Student: The site has a lone tryptophan, near the end of the flagellar export chaperone FliS from Planctomycetota. Here is that target: MKGLETYQENTIITQSPGRIVVMLYDGAIKFLRYAITEMQAGNHEEKAKYMNKAEDIITELDTVLDMETGGEIAVNLRALYTFMIKNIHEGNIKKDPTKLEEVIKLLEELNQSWKAITN

And here is the starting design, a 65-residue minibinder: MDDEEELKEIKKILSKVIEALAEFYKNSDDDDDDDNKEKAIEAIAKLFGEFFGVMADRFDIFLED

The two are predicted to dock like this:
């Protein structure tokens, strides 16, 4: 019934909140890199699949921000996530991988900070 | 809206976020390292609310390889 989900859930439950953020960032970065590869190969269906996966991660990070308790950092994170989503859409429409590379760079720099806190 | 100007503003915002996150780590100087790190982790959890436990499940990021 739920053997695989139980396994995944147990792994997530044992992770600290900061580790979960790092894992989501790593996932988004991976999917954006796959999307760039598929875009350059002309594989539009696979490109769209990976772009959607990355956008879903970034959208969820944005949606769950607690603007009441997060203060200025939550406001600034929302601005960064909004820009990332805009760049993903523009990169798709214009077939411009540099727009996706800008998002990857932002995610990598933020992820270095998340990693420093969680370790 | 100029792409160059927008990117400059985004980089300023990024720097503010990085600096704010460094404050969480900086407060773990000496005596109560574990307590300070726990407070930083709690602040991150408050930043993203109560959805942490299910976020990774939703995005299939553990299974994609």
């Amino acid at each position: 019934m739920k053997g695989l989900e139980t396994y995944q859930e147990n792994t997530i439950i044992t992770q600290s909140p900061g580790r979960i953020v790092v894992m989501l960032y790593d996932g988004a970065i991976k999917f954006l890199r796959y999307a760039i590869t598929e875009m350059q190969a002309g594989n539009h269906e696979e490109k769209a699949k990976y772009m959607n996966k990355a956008e879903d991660i970034i959208t969820e990070l944005d949606t769950v921000l607690d603007m009441e308790t997060g203060g200025e950092i939550a406001v600034n994170l929302r601005a960064l996530y909004t820009f990332m989503i805009k760049n993903i859409h523009e990169g798709n429409i214009k077939k411009d991988p540099t727009k996706l590379e800008e998002v990857i760079k932002l995610l990598e720099e933020l992820n270095q900070s998340w990693k420093a806190i969680t370790n | 809206m100029d792409d160059e100007e927008e990117l400059k503003e985004i980089k300023k915002i990024l720097s503010k976020v990085i600096e704010a996150l460094a404050e969480f780590y900086k407060n773990s100087d000496d005596d109560d390292d574990d307590d300070n790190k726990e407070k930083a982790i709690e602040a991150i959890a408050k930043l993203f609310g109560e959805f942490f436990g299910v976020m990774a499940d939703r995005f299939d990021i553990f299974l994609e390889d």

How should I read each trial?

Tutor: As one change to the binder, compared with the parent, the best design so far. All structures and binding effects here are predicted, and none is measured.

Student: What does L63W do in helix 3?

Tutor: The calculation has no preference. Neither design settles into a reliable pose, so there are no contacts to interpret, and the start remains the parent.

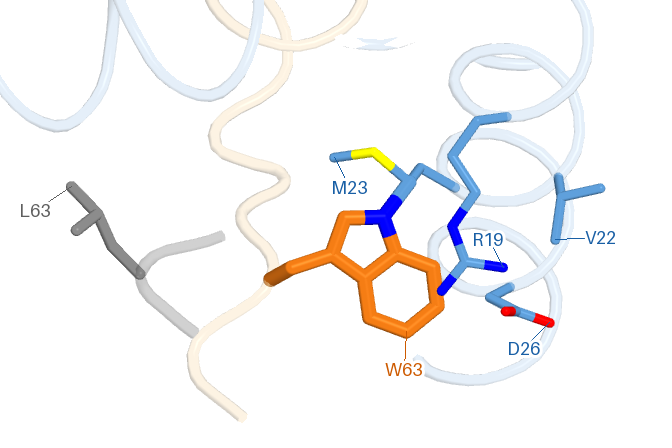
L63W near target Arg19, Val22, Met23 and Asp26, with the old binder overlaid on the new pose, the old side chain gray, the new one orange and target residues blue. Only one of the repeated predictions is pictured each time, with dashes for its possible hydrogen bonds; the text goes by what most predictions agree on, which may be fewer bonds.

Student: And F62Y, next door?

Tutor: It is also neutral. With or without the added hydroxyl, the binder's placement is uncertain, so the parent stays.

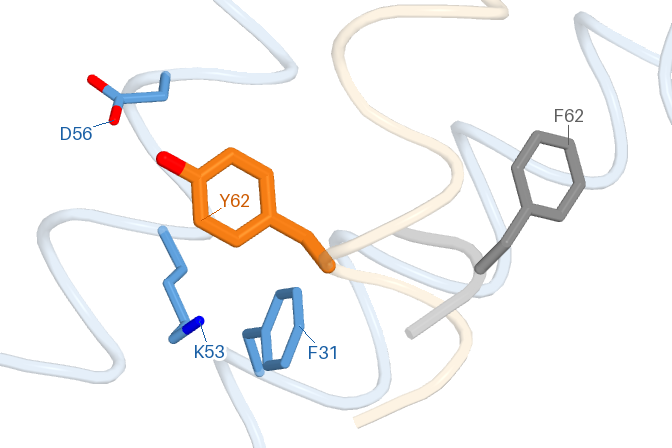
F62Y near target Phe31, Lys53 and Asp56, with the old binder overlaid on the new pose.

Student: What about I41A in helix 2?

Tutor: The calculation favors it. A credible pose now appears, with binder Ala41 just grazing target Pro17. Perhaps the bulkier isoleucine keeps the helix from approaching that rigid ring. This design becomes the parent.

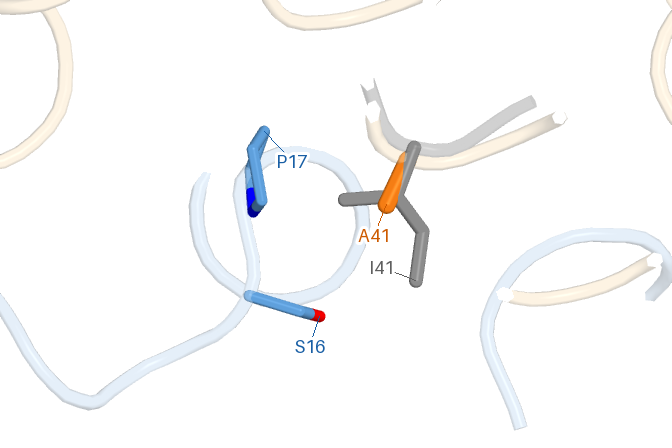
I41A beside target Ser16 and Pro17.

Student: How does I13W fare in helix 1?

Tutor: It is strongly disfavored. Binder Ile13 rests against target Asn76, Ala79 and Leu80, but with tryptophan there is no dependable pose. The large indole probably cannot fit between the helices.

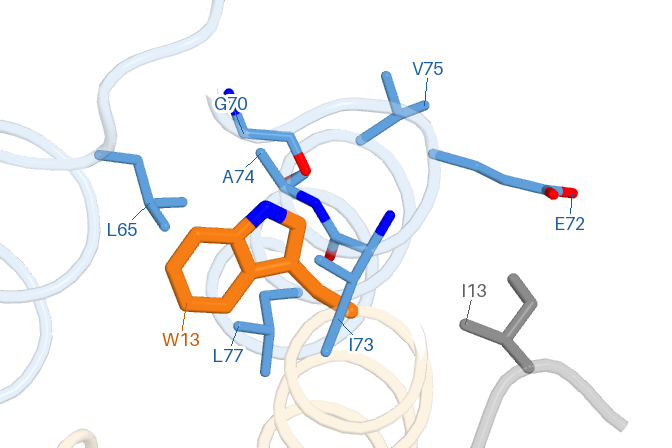
I13W near target Glu72, Ile73 and Leu77, with the variant overlaid on the earlier pose.

Student: What happens with L21I, further along that helix?

Tutor: The calculation strongly favors it, and it is carried forward. Binder Leu21 touches target Ile73, Ser113 and Trp114; isoleucine keeps the last two and trades Ile73 for Ile117. Binder Ala40 also reaches target Ile117, and binder Ala45 meets target Pro17. The two side chains are isomers, so shape is the likely cause: branching nearer the backbone may seat both helices better.

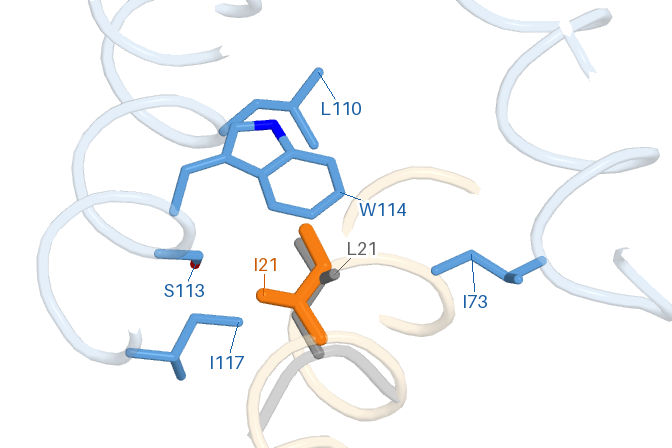
L21I among target Ile73, Ser113, Trp114 and Ile117.

Student: And V17L, a turn earlier?

Tutor: That is strongly disfavored. Binder Val17 nestles among target Ile73, Asn76, Leu77, Leu80 and Leu110, whereas leucine leaves the placement unresolved. This mostly hydrophobic pocket seems to lack room for a longer side chain.

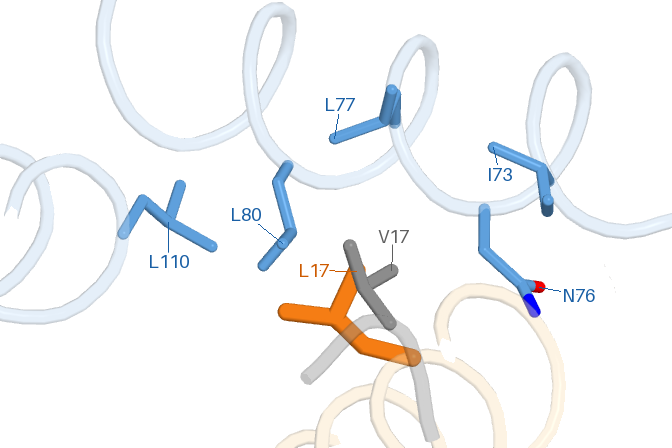
V17L among target Ile73, Asn76, Leu77, Leu80 and Leu110.

Student: Where does A43V in helix 2 come out?

Tutor: About level, so the parent is kept. Neither side chain makes lasting contact with the target, which may explain the tolerance. Some contacts shift elsewhere, with little net effect.

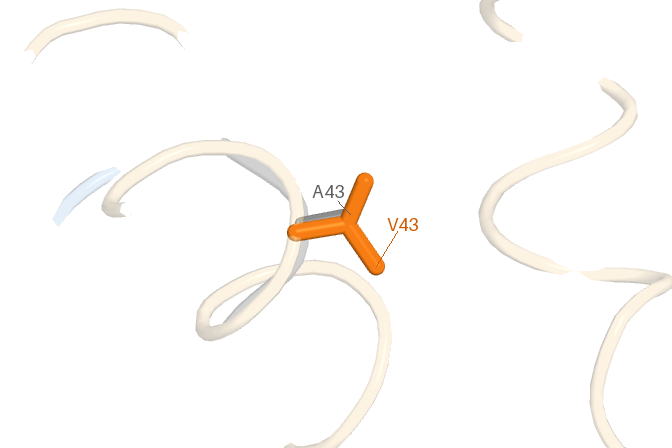
A43V, with no target residue close enough to draw.

Student: What does F59L do in helix 3?

Tutor: It is favored by the calculation and becomes the parent. Binder Phe59 lies against target Leu24, Asp56, Ile57 and Glu60, while leucine sits on Ile20, Met23 and Leu24, a wholly nonpolar patch that plausibly suits it better. The surroundings adjust too. Binder Gly49 gains a backbone hydrogen bond with target Val64, and binder Met55 reaches target Leu24, though binder Phe48 leaves target Trp114.

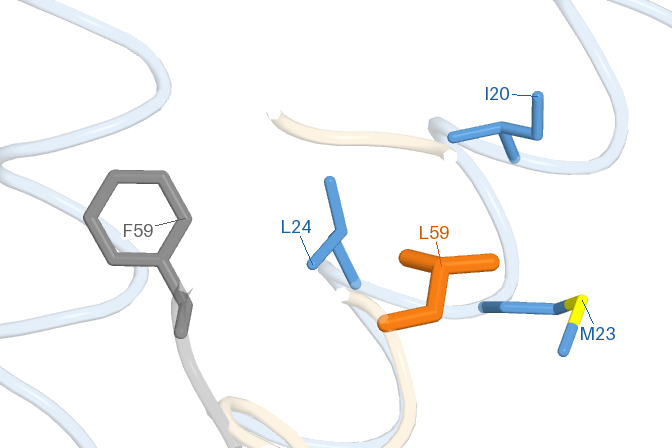
F59L beside target Ile20, Met23 and Leu24, with the old binder overlaid on the new pose.

Student: And A56N, in the same helix?

Tutor: The calculation disfavors it. Binder Ala56 touches target Ile20, and asparagine adds target Ile13, but the Gly49 backbone bond disappears. A polar amide may be poorly served by those greasy neighbors.

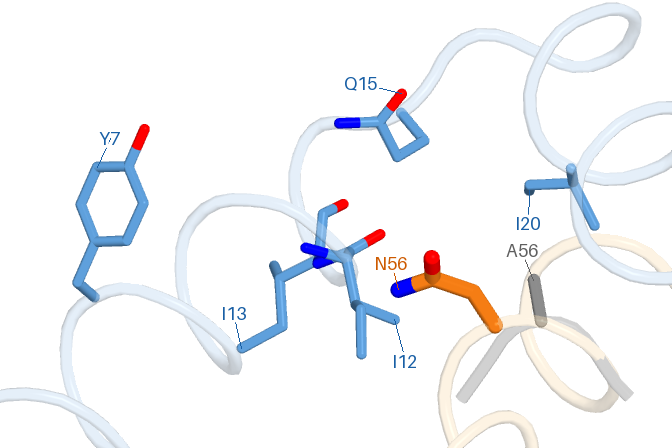
A56N near target Ile12, Ile13, Gln15 and Ile20.

Student: How about I44V in helix 2?

Tutor: It is disfavored. Binder Ile44 spans target Pro17, Gly18, Trp114 and Ile117. Valine retains only Pro17 and Trp114, and the Gly49 bond is lost again. The missing carbon seems needed to fill this space.

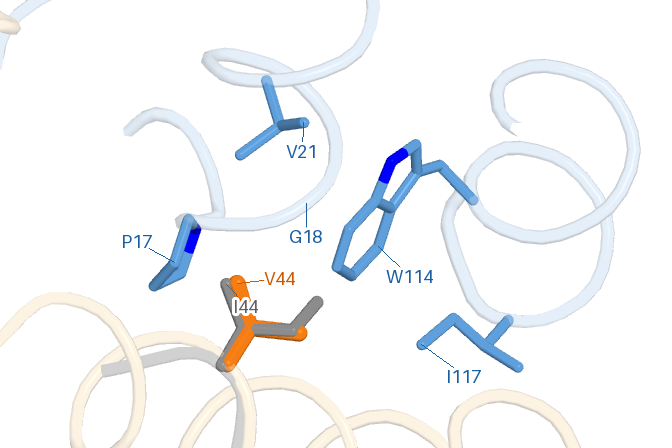
I44V among target Pro17, Gly18, Trp114 and Ile117.

Student: What comes of I10F in helix 1?

Tutor: The calculation strongly disfavors it. Binder Ile10 fits against target Leu80, Phe83 and Leu106, and with phenylalanine no trustworthy pose remains. An aromatic neighbor might invite stacking, but the ring is probably too bulky here.

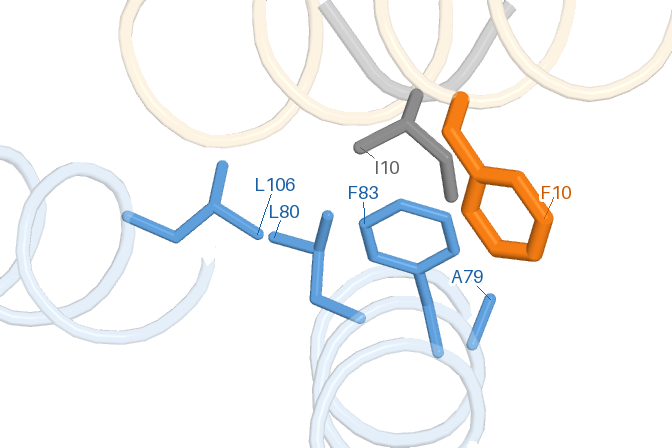
I10F among target Ala79, Leu80, Phe83 and Leu106.

Student: Back in helix 3, what about L63F?

Tutor: It comes out disfavored. In this parent, binder Leu63 lies on target Met23 and Leu24. Phenylalanine finds no stable partner, and binder Ala56 and Leu59 lose contacts too, suggesting that the ring displaces the helix. The neutral tryptophan trial had no settled pose to disturb.

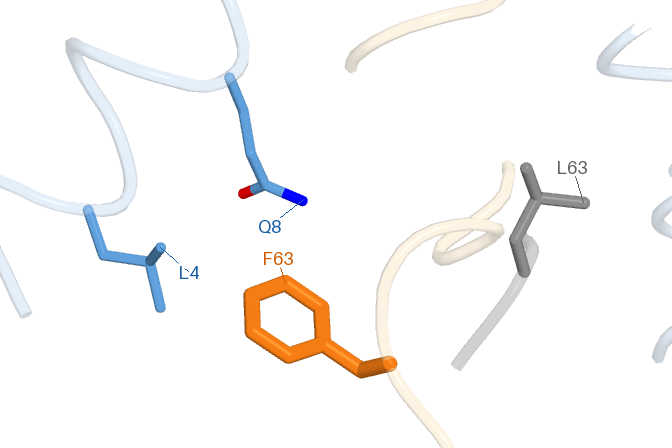
L63F near target Leu4 and Gln8, with the old binder overlaid on the new pose.

Student: And V17I in helix 1?

Tutor: It is strongly disfavored by the calculation. Isoleucine touches the same target residues as valine, so its own contacts don't explain the result. However, binder Ile10 and Ile13 both lose target Leu80. As with leucine, one extra carbon may be too much, here propping the helix away.

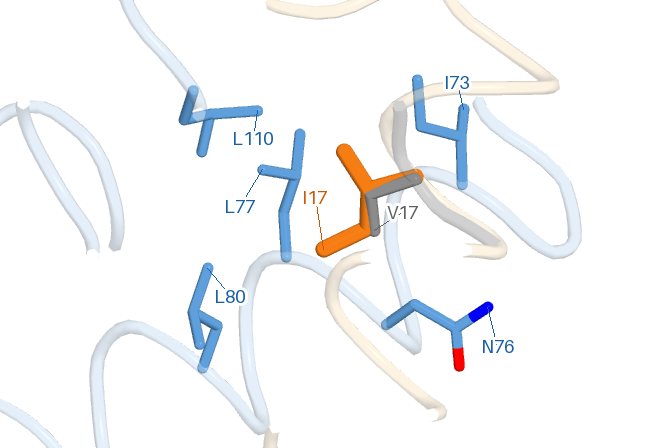
V17I among target Ile73, Asn76, Leu77, Leu80 and Leu110.

Student: What does E6L do, near the start of that helix?

Tutor: The calculation strongly disfavors it. Binder Glu6 leans on target Phe83 and forms a salt bridge with target Lys86. Leucine preserves the packing but cannot pair with a charge, which probably removes an anchor. Helix 3 sheds some contacts as well.

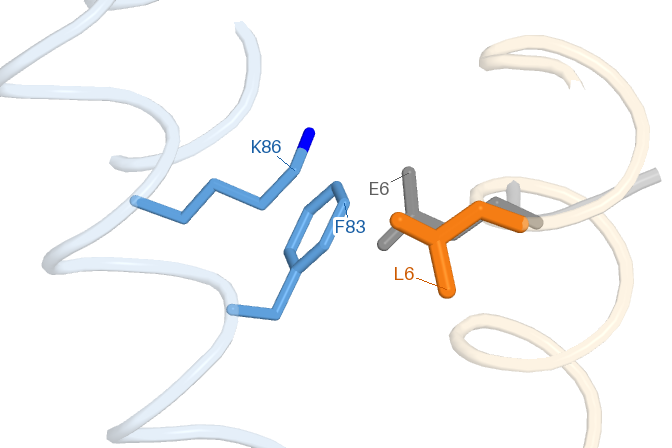
E6L beside target Phe83 and Lys86.

Student: How does M55K fare in helix 3?

Tutor: It is disfavored. Binder Met55 covers target Leu24, Glu60 and Val64. Lysine might be expected to pair with that glutamate, yet it holds no consistent contact, and binder Lys46 and Gly49 lose their backbone hydrogen bonds to the target. The charge likely prefers water to this partly nonpolar surface.

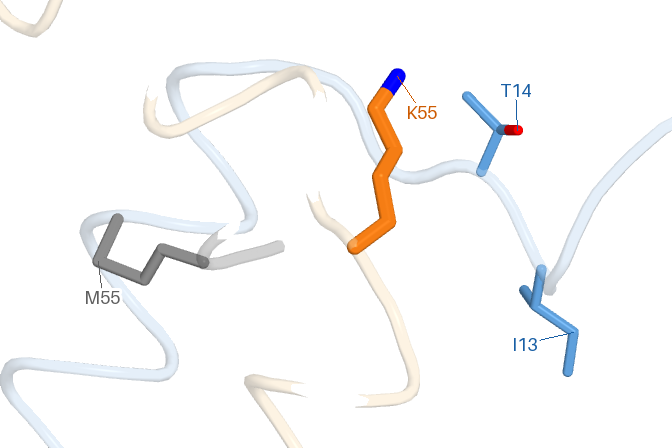
M55K near target Ile13 and Thr14, with the old binder overlaid on the new pose.

Student: And I13A in helix 1?

Tutor: The calculation disfavors it. Alanine still touches target Asn76 and Leu80, and binder Lys16 gains a salt bridge with target Glu72. However, the bridge from binder Asp3 to target Lys99 goes, as does the Gly49 bond. Taken with the tryptophan result, this suggests that a medium-sized side chain fits best.

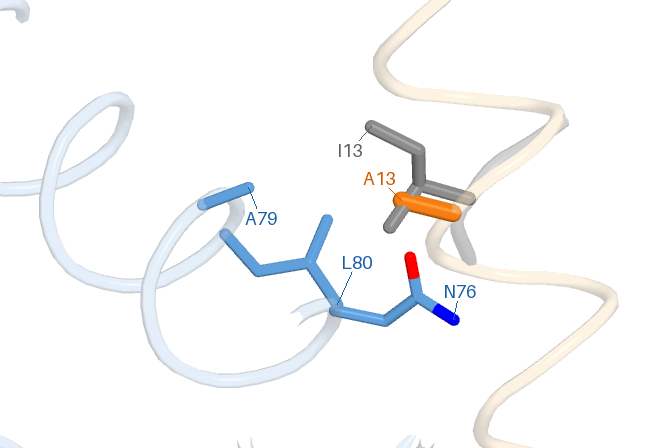
I13A beside target Asn76, Ala79 and Leu80.

Student: Which design is best overall?

Tutor: The one carrying I41A, L21I and F59L, which is strongly favored over the start and has a confidently predicted interface: MDDEEELKEIKKILSKVIEAIAEFYKNSDDDDDDDNKEKAAEAIAKLFGEFFGVMADRLDIFLED

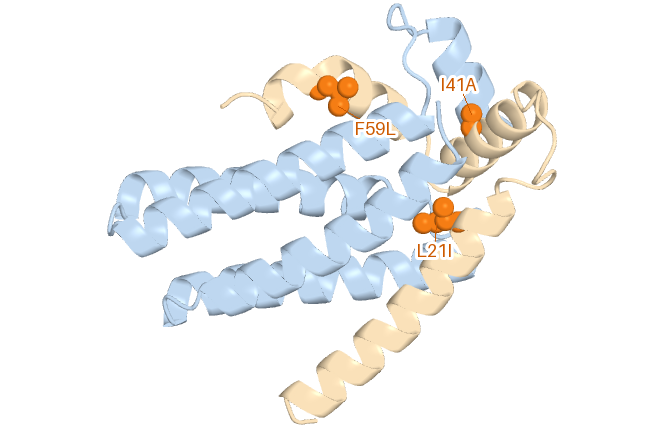
The final complex, with the target pale blue, the binder pale orange and side chains that differ from the start as orange spheres.

Student: So what does this target want from a binder?

Tutor: The predictions favor closely sized aliphatic side chains. In binder helix 1, that means isoleucine at 10 and 13 along target Leu80, valine at 17 in the pocket by target Leu77 and Leu110, and isoleucine at 21 against target Trp114 and Ile117. An acidic residue at binder position 6 pairs with target Lys86.

In helix 2, they favor a small alanine at 41 beside target Pro17 and a full isoleucine at 44, while 43 tolerates alanine or valine. Binder Leu47 and Phe48 then pack around target Leu65, flanked by backbone hydrogen bonds, although no trial tests them. In helix 3, methionine at 55, alanine at 56 and leucines at 59 and 63 cover the target's Ile20, Met23 and Leu24 patch.

By the same predictions, avoid aromatic rings at binder positions 10, 13, 59 and 63, even one extra carbon at 17, trimming 13 or 44, a charge at 55, an amide at 56, and losing the acid at 6.